Nanobody substitutions against a nickel superoxide dismutase maturation protease

The target is the nickel-type superoxide dismutase maturation protease from Colwelliaceae, or possibly one domain of it.

Target sequence: MLGFHFCKVRGMSMSPDIPENSYIFIVPWLRLRQLKEGSILKVFHPKHGFIVKSLAKIDRNGLFWLKGLHKSSMPIEKLGPVGKSQILGKVLLVFPPK

The binder is a 124-residue nanobody (VHH), starting from this sequence: EVQLVESGGGLVQPGGSLRLSCAASGFTFSSYFMSWVRQAPGKGLEWVAVIVILGSNTDYVDSVKGRFTISRDNAKKSLYLQMNSLRAEDTAVYYCARYSDEFTGPPGDPYDVRGQGTLVTVSS

In silico complex, binder last:
């Protein structure tokens, strides 16, 4: 993936904080300390594709547990953790629809 | 016109091998992550394998690890699935799929283009 880029958001999993049809600006993450609970991440998941989720925790094995912000989003346990290499970047800016 | 066309399916005995091919057209193939997915009779769609844009990283559903190999040739705009040591449970229609570059939340469909599929039947 390119480092810095814009994406359009589809789906409700991050609503209302990131509404459907928002554009988001993604920056590459460079250091672990830049990723904290609540960081909004662009992630590639083999079963779910490119998704945007909030970081819930980093476990003792270094795996990243992700959650959506909307009640309809997949539960953290069902989504499961992802590895560092699946994290494509951090959401820096959100541009909501008109 | 964006198209994906699968081929290479057929009838094979357990333990046999098949190589599936997918010809892509109408888009910049080298810019997309690609997947093979399958649908067994009466079942939902199951992800099988994924490959990144340069082919340097792959991943597989556990049930096919060590038996299936996904590959791509960006110059020929082609995606492949080498299937070895086939089992009856591998019987399915296999689809070549392009990941959407827009965000979808689960349980949304991560693919925006699929081919017509190619049937693989593993039977004695």
């Amino acid at each position: 993936m390119l480092g810095f880029h814009f994406c359009k958001v589809r789906g409700m999993s991050m609503s209302p904080d990131i509404p459907e049809n928002s554009y988001i600006f993604i920056v590459p993450w460079l250091r672990l300390r830049q990723l904290k609970e609540g960081s909004i991440l662009k992630v590639f998941h083999p079963k779910h594709g490119f998704i945007v989720k909030s970081l819930a925790k980093i476990d003792r094995n270094g795996l990243f547990w992700l959650k959506g912000l909307h009640k309809s989003s997949m539960p953290i346990e069902k989504l499961g953790p992802v590895g560092k290499s699946q994290i494509l970047g951090k959401v820096l800016l959100v541009f909501p629809p008109k | 016109e964006v198209q994906l066309v699968e081929s290479g399916g057929g009838l094979v005995q357990p333990g046999g091998s098949l190589r599936l091919s997918c010809a892509a057209s109408g888009f910049t193939f080298s810019s997309y992550f690609m997947s093979w997915v399958r649908q067994a009779p009466g079942k939902g769609l199951e992800w099988v394998a994924v490959i990144v844009i340069l082919g340097s990283n792959t991943d597989y559903v556990d049930s096919v690890k060590g038996r299936f190999t996904i590959s791509r040739d960006n110059a020929k705009k082609s995606l492949y699935l080498q299937m070895n040591s086939l089992r009856a449970e591998d019987t399915a229609v296999y689809y070549c799929a392009r990941y959407s570059d827009e965000f979808t939340g689960p349980p949304g469909d991560p693919y925006d283009v699929r081919g017509q599929g190619t049937l693989v039947t593993v039977s004695s």

The site on the target includes strand residues Cys7 to Val9, Lys42, Phe44 and His48 to Val52, loop residues such as Arg10, Met14 and Pro46, and helical Ser85 and Gln86. Numbering is sequential along each chain and follows no antibody scheme. All structures and binding outcomes here are a computer model's predictions, not measurements.

Each design makes one substitution in the current lead, the best design so far. Initially that is the starting nanobody, which the model cannot place reliably on the target.

Is the I53D design, altered in CDR2, a tighter or a looser binder than the start?

Result: Neither; predicted affinity is about the same, and the start stays the lead. Asp53 only grazes target Met1.

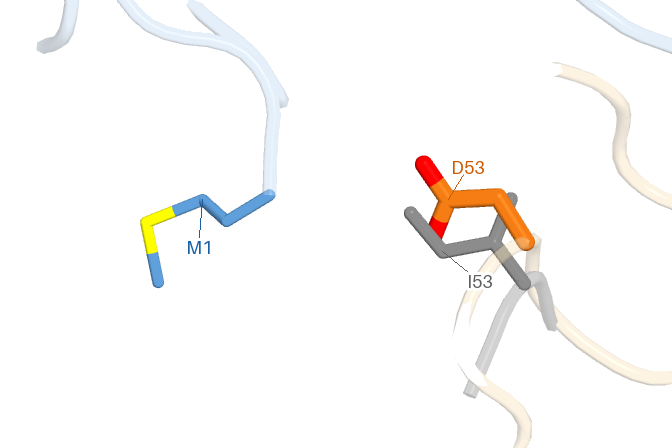
I53D near target Met1, with the old side chain gray, the new one orange and target residues blue. Only one of the repeated predictions is pictured each time, with dashes for its possible hydrogen bonds; the discussion ignores those that don't recur across predictions.

Is E102Y, in CDR3, bad news for binding?

Result: Yes, predicted binding is weaker. An aromatic ring replaces a negative charge, but neither version docks convincingly, so contacts cannot explain the loss.

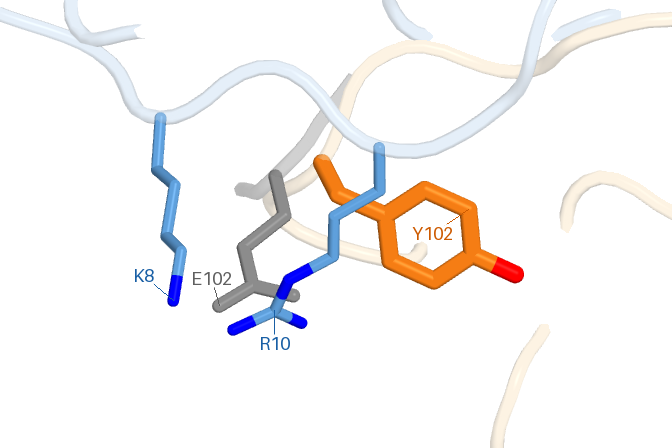
E102Y with target Lys8 and Arg10.

How does P106L, in CDR3, change affinity?

Result: It is predicted to lower it. Leucine frees the backbone from proline's ring, but without a dependable complex the cause stays open.

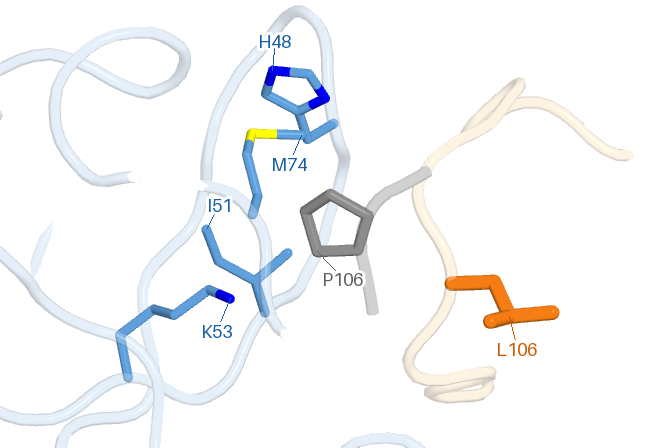
P106L with target His48, Ile51, Lys53 and Met74.

Claim: the CDR1 variant F33V and the current lead bind about equally. True or false?

Result: False; the variant is predicted to bind worse. Valine offers less hydrophobic surface, though both placements are too uncertain to identify a lost contact.

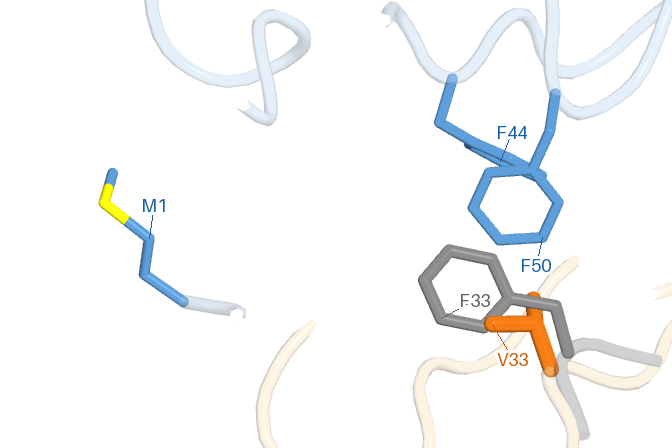
F33V with target Met1, Phe44 and Phe50.

After P106D, how well does the nanobody bind?

Result: Less well, the model predicts. Like leucine, charged aspartate leaves the binding mode unresolved and the loss unexplained.

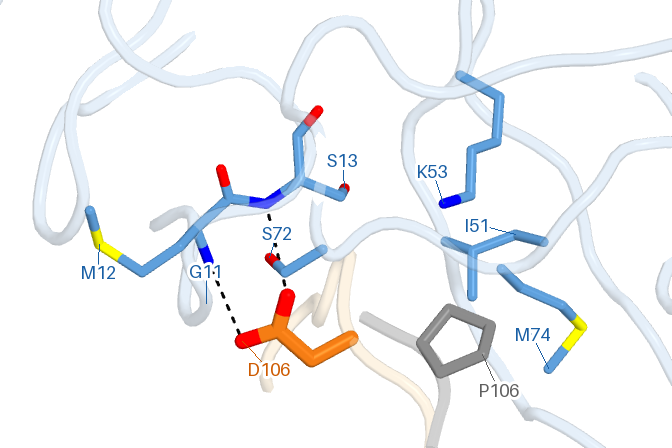
P106D with target Ser13, Ile51, Lys53 and Met74.

Does F103M, in CDR3, make a tighter or a looser binder?

Result: Tighter, by prediction, and this design becomes the current lead. The nanobody now has a credible placement. Met103 nestles among target Cys7, Val9, Met14, Ile24, Lys42, Phe50, Ile51 and Val52, while its backbone hydrogen-bonds to that of target Lys8 and Arg10. Flexible methionine may fit this largely hydrophobic pocket more easily than a bulky ring.

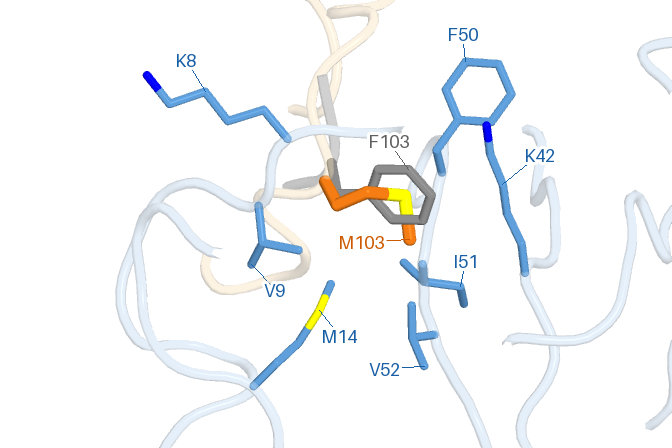
F103M with target Val9, Met14, Phe50 and Val52.

Is P106F bad news for binding?

Result: Neither good nor bad in the model, so the lead keeps proline. Pro106 rests against target Met74, whereas Phe106 just brushes target Ser13. The large ring appears to add little useful packing.

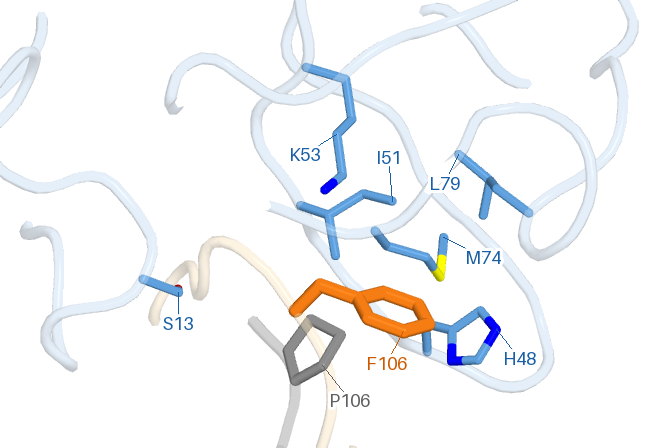
P106F with target Ser13, His48 and Met74.

What does L54D, in CDR2, do to affinity?

Result: It sharply lowers predicted affinity, and the nanobody no longer docks reliably. Leu54 has no persistent contact with the target, so direct contacts do not explain this. The new charge might disturb the loop or its surroundings.

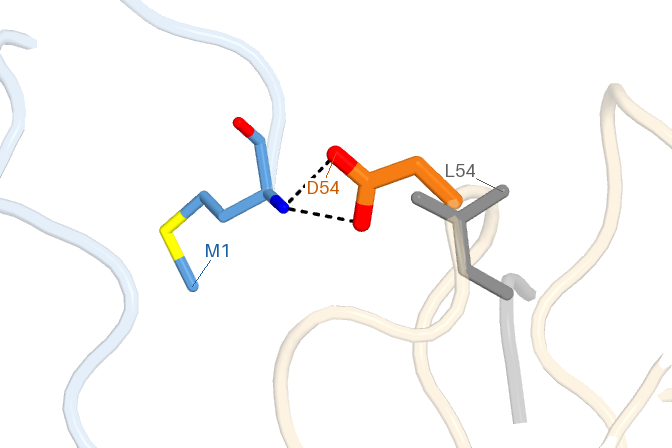
L54D with target Met1.

True or false: the F33N design and the current lead bind about equally?

Result: False; predicted binding is far worse. In the lead, Phe33 lies against target Met1, Phe44 and Phe50. With asparagine the placement becomes uncertain, probably because a small polar amide cannot replace a ring in this aromatic cluster.

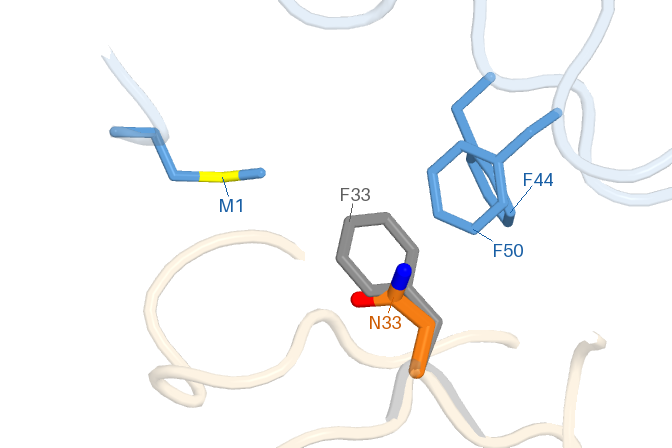
F33N laid onto the earlier design's pose, with target Met1, Phe44 and Phe50.

How well does the nanobody bind after F33R?

Result: Far less well, by prediction, with no trustworthy complex. Arginine has ample length, but likely brings an unwelcome charge to the nonpolar patch that Phe33 covers.

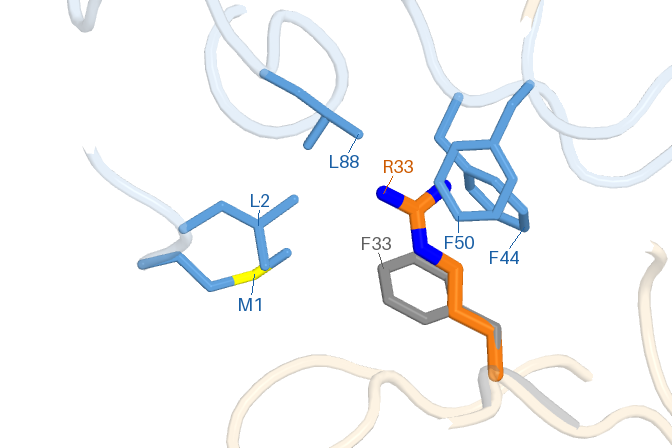
F33R laid onto the earlier design's pose, with target Met1, Phe44, Phe50 and Leu88.

Is the CDR2 variant V52W tighter or looser than the current lead?

Result: Tighter in the model, and it takes the lead, retaining Met103. Val52 makes no lasting contact, while Trp52 reaches target Phe44 and Gln86 and hydrogen-bonds to the backbone of target Ser85. The indole, with its broad face and NH donor, seems to span a gap that valine cannot.

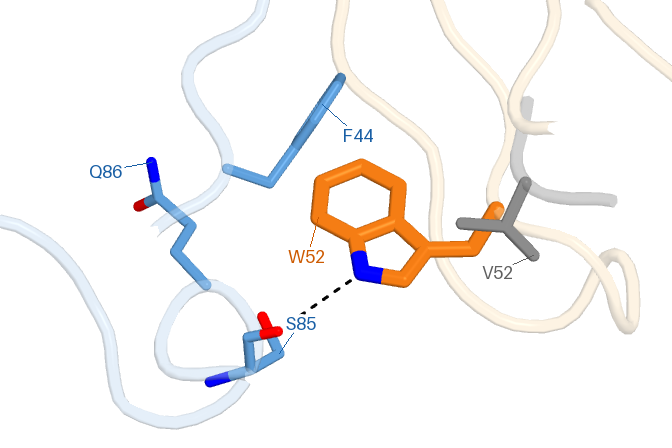
V52W with target Phe44, Ser85 and Gln86.

Does F33E spell trouble for binding?

Result: Yes, the predicted loss is large. Phe33 now touches target Phe44, Phe50 and Leu88, and glutamate leaves no convincing binding mode. Burying a carboxylate against those hydrophobic residues would presumably be costly.

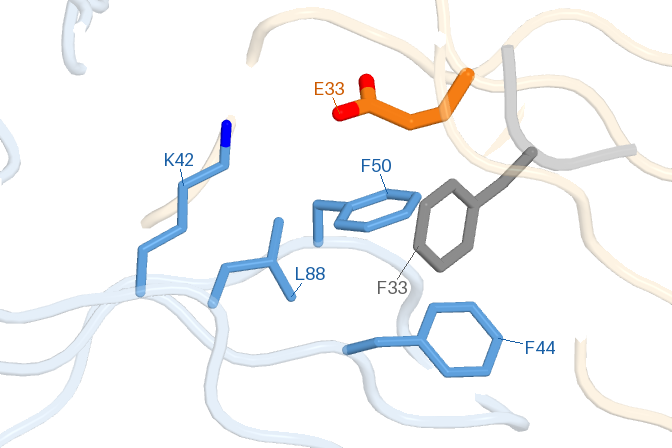
F33E with target Lys42, Phe44, Phe50 and Leu88.

How does M103V change affinity?

Result: It is predicted to raise it, giving a new lead with Trp52 and Val103. Valine keeps the backbone bonds to target Lys8 and Arg10 and the packing against Val9, Lys42, Phe50, Ile51 and Val52. It gives up target Cys7 and Ile24 and picks up Met14. Beta-branched residues favor an extended backbone, which may steady the pairing with the target strand.

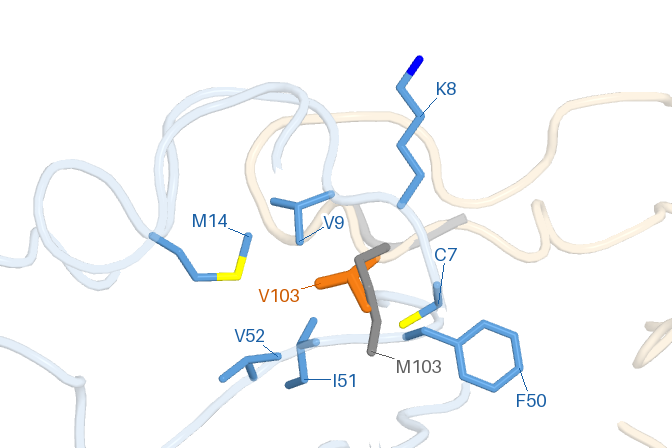
M103V with target Cys7, Val9, Met14 and Phe50.

Claim: Y99M, in CDR3, leaves binding about equal to the lead's. True or false?

Result: False; modelled binding is worse, so tyrosine stays. Tyr99 contacts target Phe44, Pro46 and Gly49 and hydrogen-bonds to the Pro46 backbone. Met99 retains only Phe44, suggesting that the ring, its hydroxyl or both matter.

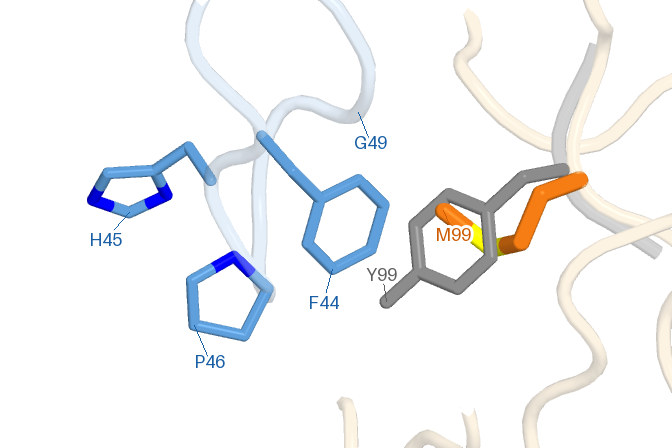
Y99M with target Phe44, His45, Pro46 and Gly49.

After I53T, how well does this design bind?

Result: About as well as before, the model predicts, and the lead stands. Ile53 skims target Met1, and Thr53 has no consistent partner. As with aspartate earlier, the position appears to contribute little.

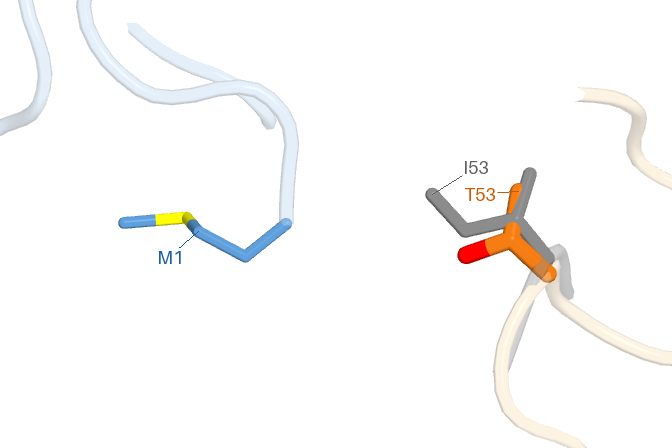
I53T with target Met1.

Does V103I tighten or loosen binding?

Result: Neither; computed affinity roughly matches the lead's, and valine is kept. Isoleucine, also beta-branched, preserves valine's contacts and adds target Cys7 and Ile24. Elsewhere, binder Phe33 gains target Leu88 and binder Trp52 gains target Gln86. Extra contacts need not mean better predicted binding.

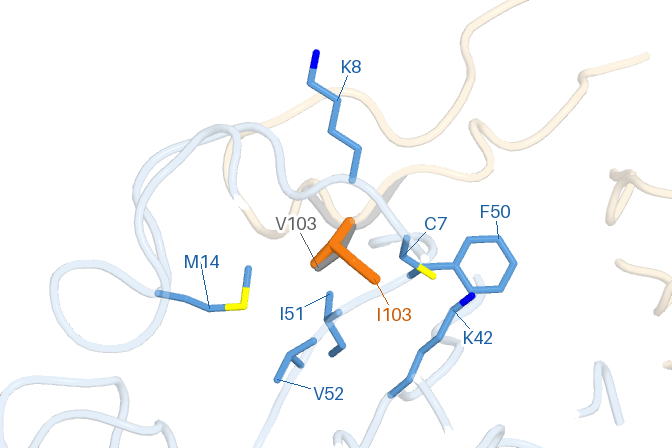
V103I with target Cys7, Met14, Phe50 and Val52.

Is E102F bad news for binding?

Result: No, it is predicted to be about neutral, and the lead is unchanged. Glu102 lies along target Lys8 and Arg10 and forms a salt bridge with Arg10. Phe102 keeps both neighbors without the bridge, so ring packing against their long side chains may compensate.

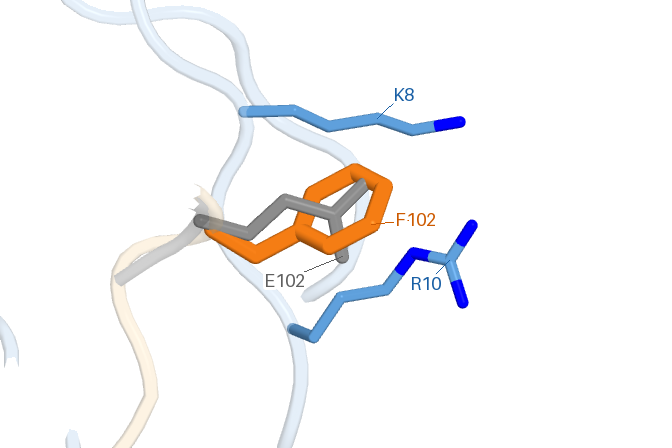
E102F with target Lys8 and Arg10.

The best design overall carries V52W and F103V, the latter by way of methionine. Its predicted binding is far better than the start's, and its modelled interface is moderately confident.

Final sequence: EVQLVESGGGLVQPGGSLRLSCAASGFTFSSYFMSWVRQAPGKGLEWVAVIWILGSNTDYVDSVKGRFTISRDNAKKSLYLQMNSLRAEDTAVYYCARYSDEVTGPPGDPYDVRGQGTLVTVSS

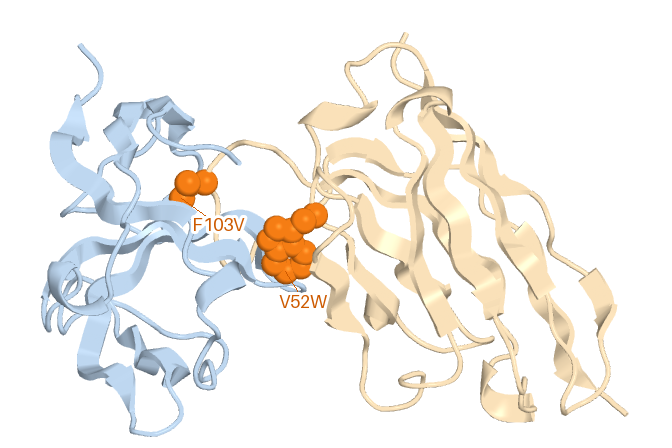
The final complex, with the target pale blue, the binder pale orange and side chains that differ from the start as orange spheres.

Against this target, the predictions favor a CDR3 that pairs backbone to backbone, through binder position 103 with target Lys8 and Arg10, and through binder Thr104 with target Phe50. Position 103 does best with hydrophobic, beta-branched valine or isoleucine, ahead of methionine, which in turn beats phenylalanine.

They also favor aromatic binder residues around target Phe44: Phe33, Trp52 and Tyr99, the last two adding hydrogen bonds to the target backbone. Binder Trp47, Val50, Pro106, Pro110 and Tyr111 complete the modelled interface around target Pro46 to His48, though of these only Pro106 is varied.

Binder position 53 tolerates aspartate or threonine. Positions 102 and 106 accept phenylalanine without gain in later leads, although Tyr102, Leu106 and Asp106 each fare worse in the starting nanobody. The predictions argue against valine at 33 and methionine at 99, and most strongly against a polar or charged residue at 33 or aspartate at 54.